Interviewer: What chemical problem does this site on FlgB, a flagellar basal body rod protein from Chlamydiia, pose for a nanobody?

Designer: The surface is mostly helical and mixes methionines and other hydrophobic side chains with polar and charged ones. A binder has to cover the greasy parts without burying polar groups unpartnered. All structures here are computed, and the outcomes rest on predictions rather than measured affinities.

Interviewer: The target sequence is: MLSKLGHKNFTLLSKLLDLHSSRHRVHAQNIANVNTPNYRRREFKFNKALRNAMEGGTAAHYKSMQGWVDRPNNTPIRNNGNNVDIDMEMVSMQENSASYEIYSQLYTKRSQAVRSAIKGGM

The starting nanobody is: QVQLQESGGGLVQAGGSLRLSCKASGITLSNRYVTWYRQAPGKERELVALILDESFPVTVDSVKGRFTISRDNVQNTVYLEMNNLKPEDTAVYYCNAYNPRERVHYWGQGTQVTVSS

Predicted complex (target, then binder):
């Protein structure tokens, strides 16, 4: 994936950071509502948008990526009507943070390489 | 040996403040979710706040704006600052440390918080 980014590196990486930040906020919202009666957990998804953008392969495709919020019913509903599973939210949030860190490091390395190329005209 | 030790509980009047501490030995808290739970008499234990290393605090809506969770990695300690306390905050407060990759929960013994009207 990243080796195909060429001139579009910063657009794709910046957008991935934004999408993962949005996903993180949705997990935090679920956790904040773990005790709220009848609350149904939300999920921030962007997998289809990412696949479509990678198939298109242009900066415009990357810039147009958008996620969406879903309300899945794939976790048990507790006696208070709430389906937030704290252990599942923690796992997903940790995975999301790990992905964010990877893309953040790649963004930084690309920025450093560009700056070094600019300075290389000694 | 792993131990989590809560402290800072006590009796306080409504509107008052307390600061709870959860100090760990035998594990480091910096790579774990640290969660405060509370259990009032006759009620189920409920999550109050959590923090992951990297400064991600979350509080449940019922205590939002009144409780603040924070971490001191040098002291291997997590705090729950409780302000504007109400009688319904009366409970035993428990600290829990959890890394989802290990799938192991460590619990403290709890500290009593009593809020009189």
């Amino acid at each position: 994936m990243l080796s195909k980014l060429g001139h579009k590196n910063f657009t794709l990486l910046s957008k991935l950071l934004d999408l993962h930040s949005s996903r993180h906020r949705v997990h935090a919202q679920n956790i904040a509502n773990v005790n709220t009666p009848n609350y149904r957990r939300r999920e921030f998804k962007f997998n289809k948008a990412l696949r479509n953008a990678m198939e298109g392969g242009t900066a415009a495709h990357y810039k147009s990526m958008q996620g969406w919020v879903d309300r899945p019913n794939n976790t048990p509903i507790r006696n208070n009507g709430n389906n937030v599973d704290i252990d599942m939210e923690m796992v997903s949030m940790q995975e999301n943070s790990a992905s964010y860190e990877i893309y953040s490091q790649l963004y930084t390395k690309r920025s450093q390489a560009v700056r070094s190329a600019i300075k290389g005209g000694m | 040996q792993v131990q989590l030790q809560e402290s800072g509980g006590g009796l306080v009047q409504a509107g008052g403040s307390l600061r709870l501490s959860c100090k760990a030995s035998g594990i480091t808290l910096s790579n774990r979710y640290v969660t405060w739970y509370r259990q009032a008499p006759g009620k189920e234990r409920e999550l109050v706040a959590l923090i992951l290393d990297e400064s991600f605090p979350v509080t449940v809506d019922s205590v939002k704006g009144r409780f603040t969770i924070s971490r001191d990695n040098v002291q291997n300690t997590v705090y729950l600052e409780m302000n504007n306390l109400k009688p319904e905050d009366t409970a035993v407060y428990y600290c829990n440390a959890y890394n989802p990759r290990e799938r192991v929960h460590y619990w403290g013994q709890g500290t009593q918080v009593t809020v009189s009207s």

Numbering runs sequentially along each chain, without an antibody scheme. How do the two meet?

Designer: The binder's Tyr33 in CDR1, with Tyr98 and Pro100 in CDR3, gathers around target Met90. In CDR2, Leu50 and Val58 meet target Ile31. Framework Leu47 rests on target Val34 and Ile86, and its backbone hydrogen-bonds to Asn35. This design is our first reference, meaning the best so far.

Interviewer: What do proline in place of Tyr33, glycine in place of Thr59 and histidine in place of Asn99 do to affinity?

Designer: They lower predicted affinity sharply, leaving no reliable pose. Tyr33 lies against target Met90 and Met93 and hydrogen-bonds to the Met90 backbone, while the other two only graze the target. Losing the ring is a plausible cause, though the replacements aren't separated.

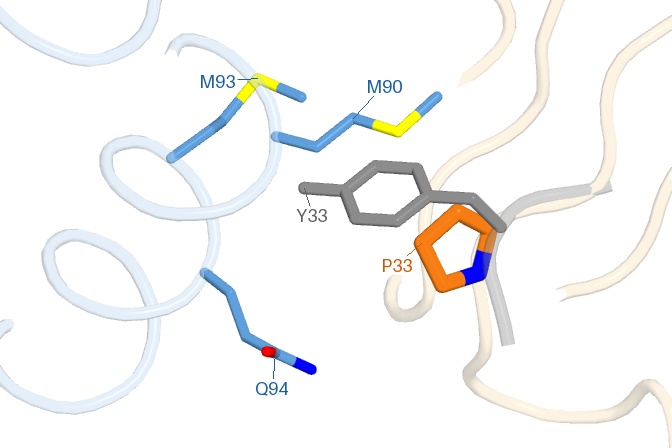
Proline in place of Tyr33, overlaid on the earlier pose near target Met90, Met93 and Gln94, with the old side chain gray, the new one orange and target residues blue. Here and below, any dashes link polar atoms that lie close in one sampled model; only those that persist from model to model count as bonds in the text.

Interviewer: Would proline in place of Asp53, with phenylalanine in place of Tyr98, be a gain or a loss?

Designer: A predicted gain, and this becomes the reference. Position 53 in CDR2 makes no lasting contact either way, and Phe98 keeps the contact with target Met90. Elsewhere, binder Leu52 now meets target Met93, and His105 hydrogen-bonds to target Asp87. A stiffer loop or a less polar ring could be responsible.

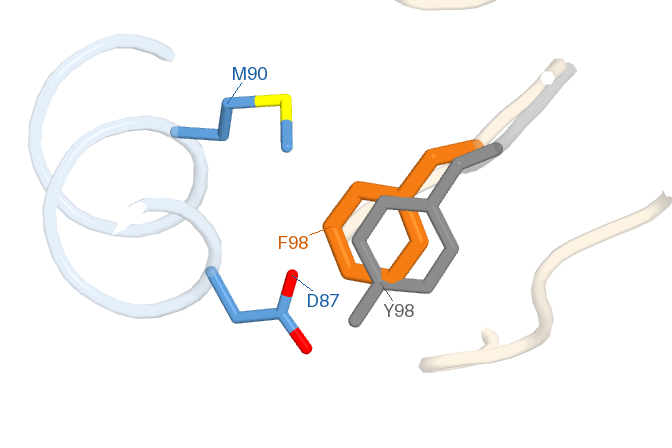
Phenylalanine in place of Tyr98, beside target Asp87 and Met90.

Interviewer: Does the variant with phenylalanine in place of Val58 bind more tightly than the reference?

Designer: No, it is predicted to bind far less tightly, with no dependable pose. Valine nestles against target Ala28, Ile31 and Ala32. Those alanines let the helix come close, which probably leaves too little room for a ring.

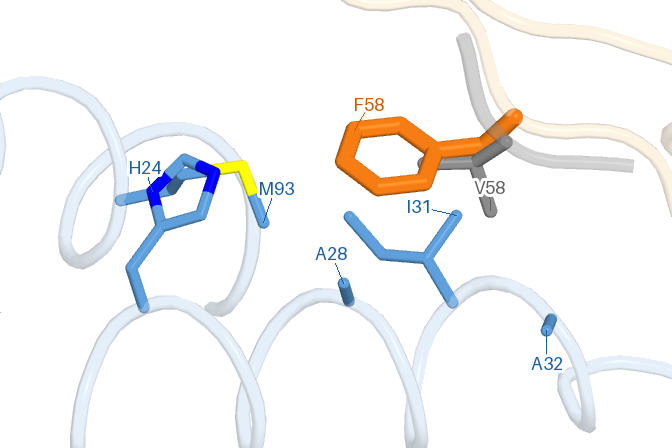
Phenylalanine in place of Val58, with target His24, Ala28, Ile31, Ala32 and Met93.

Interviewer: Where does the variant land with phenylalanine in place of Tyr33, proline in place of Leu52 and glycine in place of Arg103?

Designer: Far below the reference in the predictions, without a settled pose. The replacements remove Tyr33's hydrogen bonds to the target backbone, Leu52's side chain against target Met93 and Arg103's against Val91. Proline may also distort CDR2, but the blame can't be assigned.

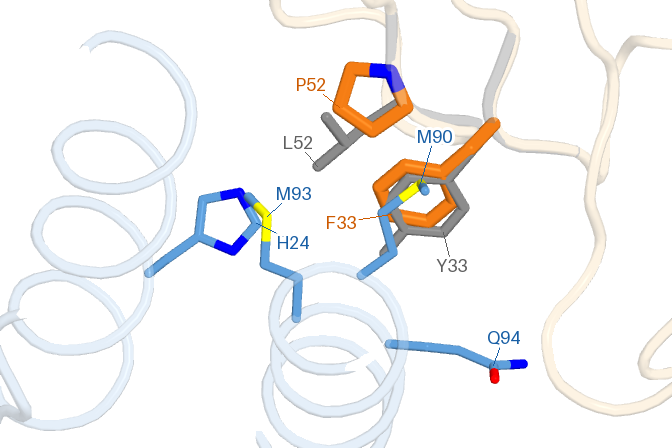
Phenylalanine in place of Tyr33 and proline in place of Leu52, overlaid on the earlier pose near target His24, Met90, Met93 and Gln94.

Interviewer: What happens to affinity with histidine in place of Tyr33, valine in place of Phe56 and alanine in place of Pro100?

Designer: Predicted affinity falls steeply, and the pose becomes uncertain. Phe56 only brushes target His24 and Ala28, but Tyr33 and Pro100 together cover Met90, Val91, Met93 and Gln94. Shrinking both may leave that patch poorly covered.

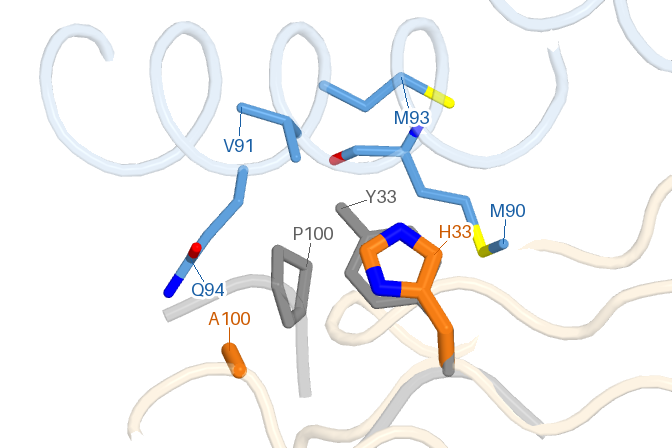
Histidine in place of Tyr33 and alanine in place of Pro100, overlaid on the earlier pose near target Met90, Val91, Met93 and Gln94.

Interviewer: Is arginine in place of Glu54 a gain or a loss?

Designer: Neither, by prediction, so the reference stays. The glutamate skims target His24 and Ser97, while the arginine skims target Glu101. The opposite charges suit each other, but such a glancing contact apparently adds little.

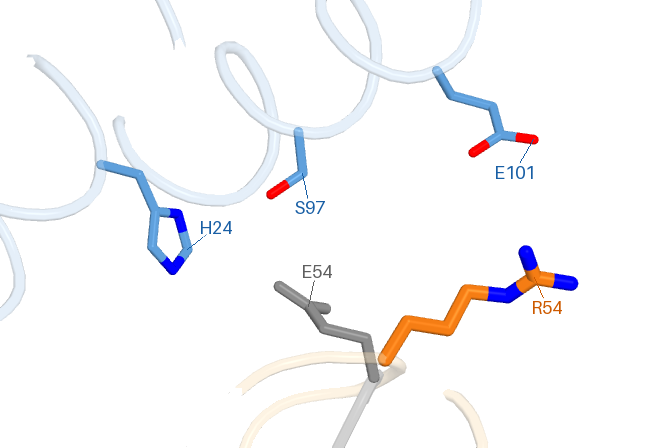
Arginine in place of Glu54, with target His24, Ser97 and Glu101.

Interviewer: With tryptophan in place of Val58 and lysine in place of His105, is binding tighter?

Designer: No, it is expected to be much weaker, and no convincing pose emerges. Tryptophan is bulkier still than phenylalanine, so crowding against target Ala28, Ile31 and Ala32 again seems likely. His105's hydrogen bond to target Asp87 is also given up, although lysine's own effect is unknown.

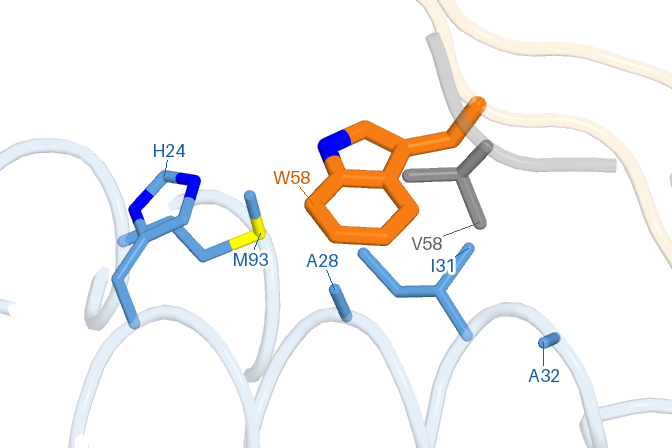
Tryptophan in place of Val58, with target His24, Ala28, Ile31, Ala32 and Met93.

Interviewer: Where do histidine in place of Tyr33, aspartate in place of Glu54 and alanine in place of Pro100 leave the design?

Designer: Far below the reference, with no trustworthy predicted pose. Position 54 is peripheral and keeps its charge. Suspicion therefore falls on the recurring pair at 33 and 100, both of which reduce the side chains over target Met90 and Gln94.

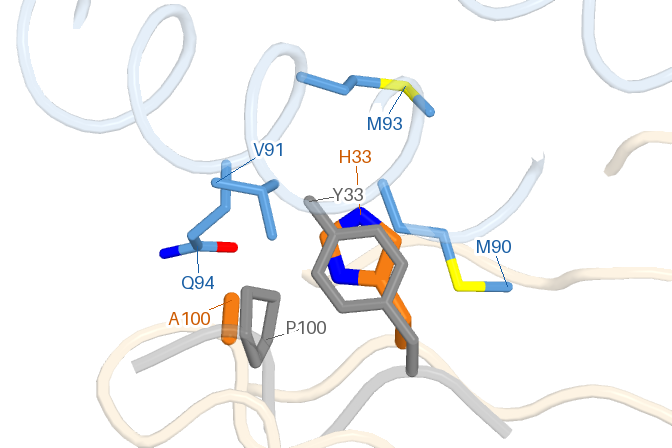
Histidine in place of Tyr33 and alanine in place of Pro100, with target Met90, Val91, Met93 and Gln94.

Interviewer: How does affinity respond to phenylalanine in place of Tyr33, arginine in place of Glu54 and glutamate in place of Phe56?

Designer: Predicted affinity rises, and all three carry into the new reference. Phe33 still covers target Met90, Met93 and Gln94, so tyrosine's hydrogen bonds appear dispensable. Arg54 now forms a salt bridge with target Glu101, and Glu56 has no regular partner. Since arginine alone makes no clear difference, the benefit presumably involves the other replacements or the combination.

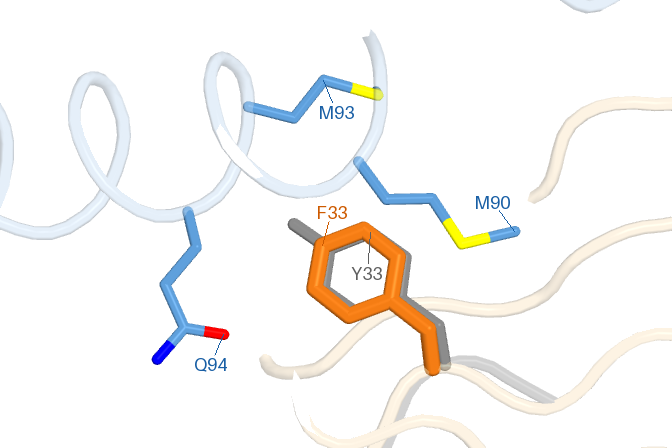
Phenylalanine in place of Tyr33, against target Met90, Met93 and Gln94.

Interviewer: Would glycine in place of the binder's Arg101 help or hurt?

Designer: Neither, according to the model, and the arginine stays. Both residues make only slight contact with target Gln94, suggesting that this CDR3 side chain contributes little.

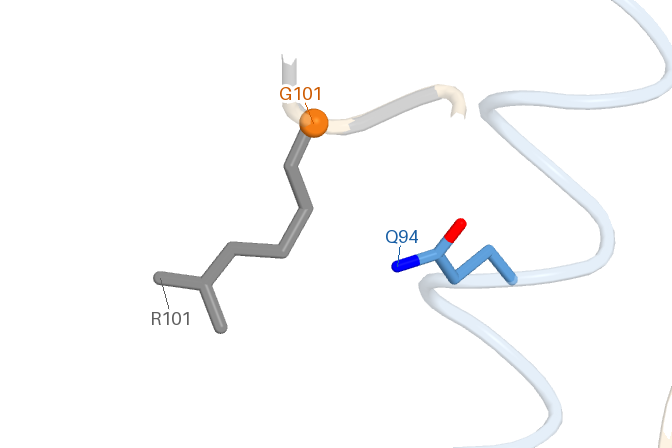
Glycine in place of Arg101, near target Gln94.

Interviewer: Do tryptophan in place of Leu50, valine in place of Leu52 and leucine in place of Phe98 tighten binding?

Designer: No, predicted binding is far weaker, with no credible pose. Leu50 spans target Ile31 and Met90, where tryptophan may not fit. The others shorten the side chain meeting Met93 and remove the ring against Asp87 and Met90, so several causes are possible.

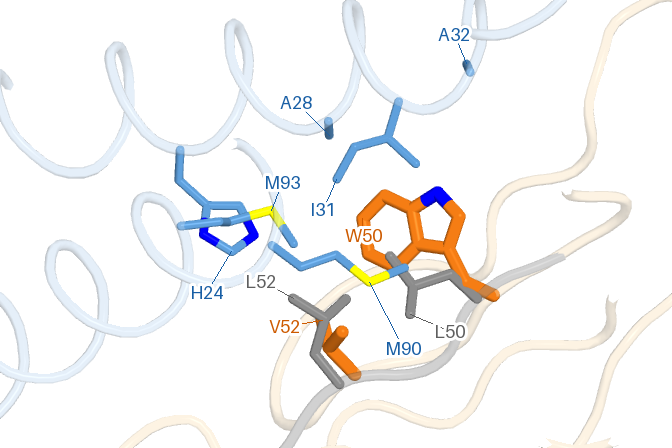
Tryptophan in place of Leu50 and valine in place of Leu52, with target His24, Ala28, Ile31, Ala32, Met90 and Met93.

Interviewer: Where does the variant stand with tyrosine in place of the binder's Arg32, histidine in place of Phe33 and glycine in place of Pro100?

Designer: Far below the reference, as computed. Position 32 has no persistent contact before or after. His33 retains target Met90 and Gln94 but misses Met93. Gly100 lets go of Met90 and only grazes Val91 and Gln94, while binder Arg103 loses Val91. The thinner hydrophobic coverage may explain the drop.

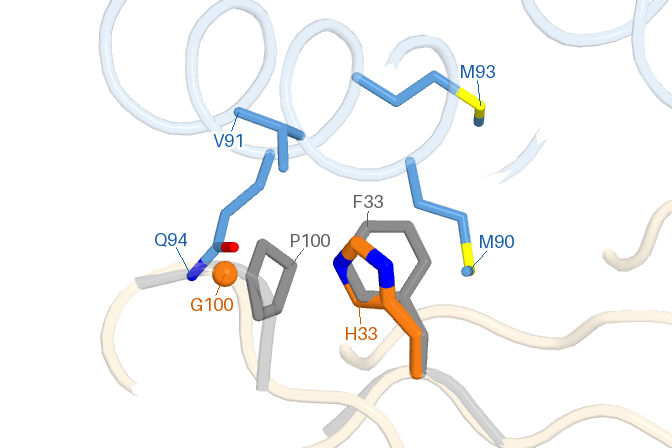
Histidine in place of Phe33 and glycine in place of Pro100, with target Met90, Val91, Met93 and Gln94.

Interviewer: What do histidine in place of Phe33 and valine in place of Phe98 do to affinity?

Designer: They cut predicted affinity heavily. His33 again misses target Met93, and Val98 keeps Met90 but loses Asp87. Binder Leu47, Pro100 and Arg103 lose their contacts with target Ile31, Gln94 and Val91, respectively. A new hydrogen bond from binder Ser55 to target Ser97 apparently can't compensate.

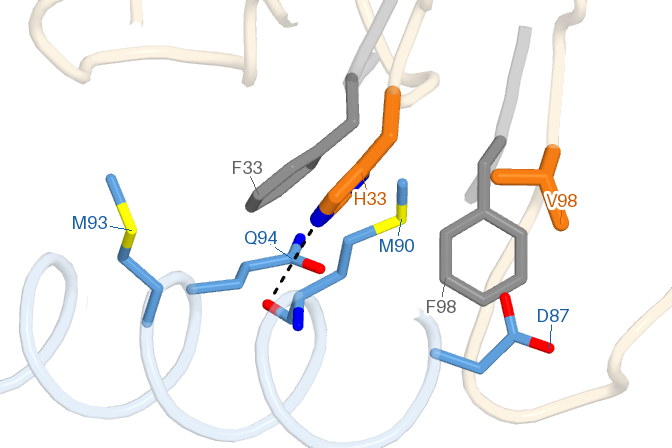
Histidine in place of Phe33 and valine in place of Phe98, with target Asp87, Met90, Met93 and Gln94.

Interviewer: Is glutamine in place of Phe33, with valine in place of Leu52, a gain or a loss?

Designer: A large predicted loss. Val52 still reaches target Met93, but Gln33 holds only Met90. Binder Pro100 slips off Met90 and Val91, and Arg103 off Val91, though Asp61 gains a backbone hydrogen bond to target Ala32. A flexible, polar side chain seems a poor substitute for a broad ring against methionines.

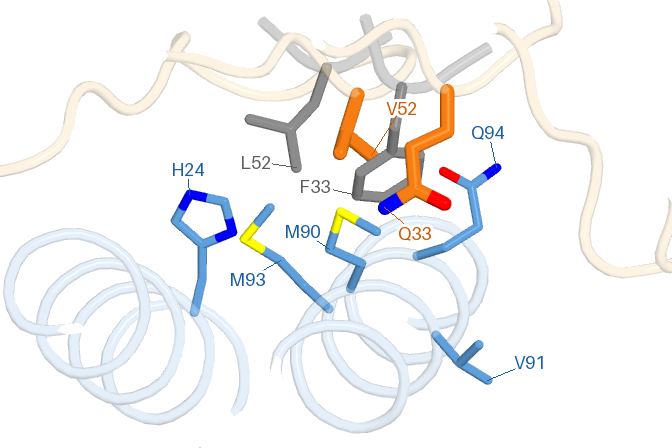
Glutamine in place of Phe33 and valine in place of Leu52, with target His24, Met90, Val91, Met93 and Gln94.

Interviewer: Does valine in place of Thr59 give tighter binding?

Designer: No, it is predicted to bind about as tightly, so threonine remains. The two are similar in shape and each scarcely reaches target Ala32, so exchanging a hydroxyl for a methyl probably matters little.

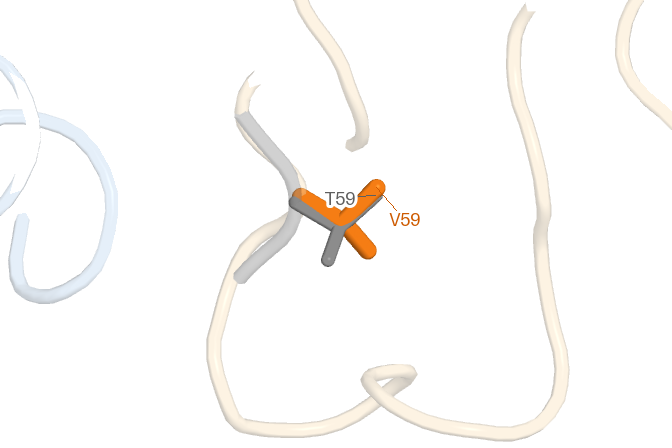
Valine in place of Thr59, with no target residue near enough to be drawn.

Interviewer: Where does glycine in place of Pro100 land on its own?

Designer: On par in the predictions, and proline is kept. Its packing against target Met90, Val91 and Gln94 gives way to a backbone hydrogen bond to Gln94, while binder Phe98 picks up Val91. These may offset the loss. That points toward His33, or the combination, as the trouble in the earlier Gly100 variant.

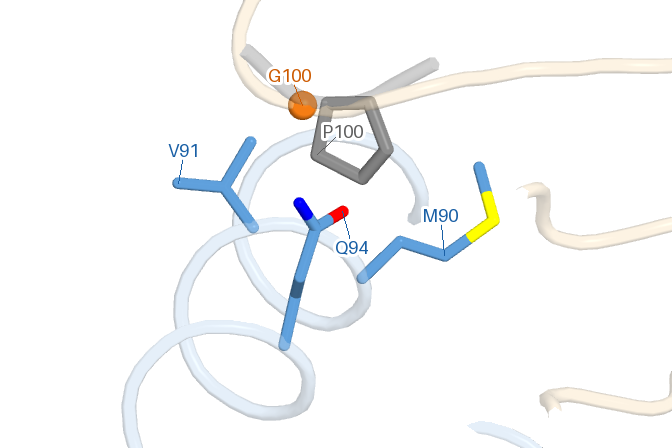
Glycine in place of Pro100, with target Met90, Val91 and Gln94.

Interviewer: What does alanine in place of Leu52 do to affinity?

Designer: It raises predicted affinity and becomes the reference. Leucine presses against target Met93, whereas alanine hardly reaches it, so the contacts don't explain the gain. The smaller side chain might ease crowding.

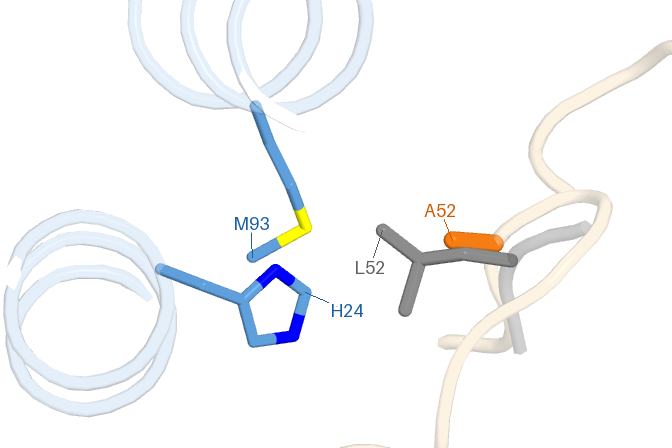
Alanine in place of Leu52, with target His24 and Met93.

Interviewer: Which design is best overall?

Designer: That one, carrying Phe33, Ala52, Pro53, Arg54, Glu56 and Phe98. It is predicted to be far better than the start, although its modelled interface is only moderately confident.

Its sequence is: QVQLQESGGGLVQAGGSLRLSCKASGITLSNRFVTWYRQAPGKERELVALIAPRSEPVTVDSVKGRFTISRDNVQNTVYLEMNNLKPEDTAVYYCNAFNPRERVHYWGQGTQVTVSS

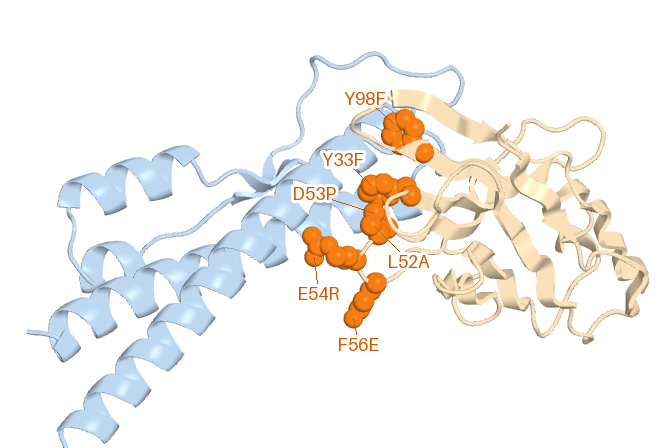
The final complex, with the target pale blue, the binder pale orange and side chains that differ from the start as orange spheres.

Interviewer: So what does this target want from a binder?

Designer: The predictions favor hydrophobic coverage centered on target Met90. Binder Phe33 spans Met90, Met93 and Gln94, and Phe98 lies against Asp87 and Met90. Pro100 and Arg103 cover Val91, though glycine is tolerated at 100, and His105 hydrogen-bonds to Asp87. Alongside, they favor keeping modest aliphatic side chains: Leu47 on target Val34 and Ile86, Leu50 on Ile31 and Met90, and Val58 on Ala28, Ile31 and Ala32. Alanine is preferred to leucine at 52, while binder positions 59 and 101 look forgiving.

They argue most directly against a bulky ring at 58. With less certainty, because the replacements come in groups, they also disfavor tryptophan at 50, losing the ring at 98, and proline or a smaller, polar side chain at 33.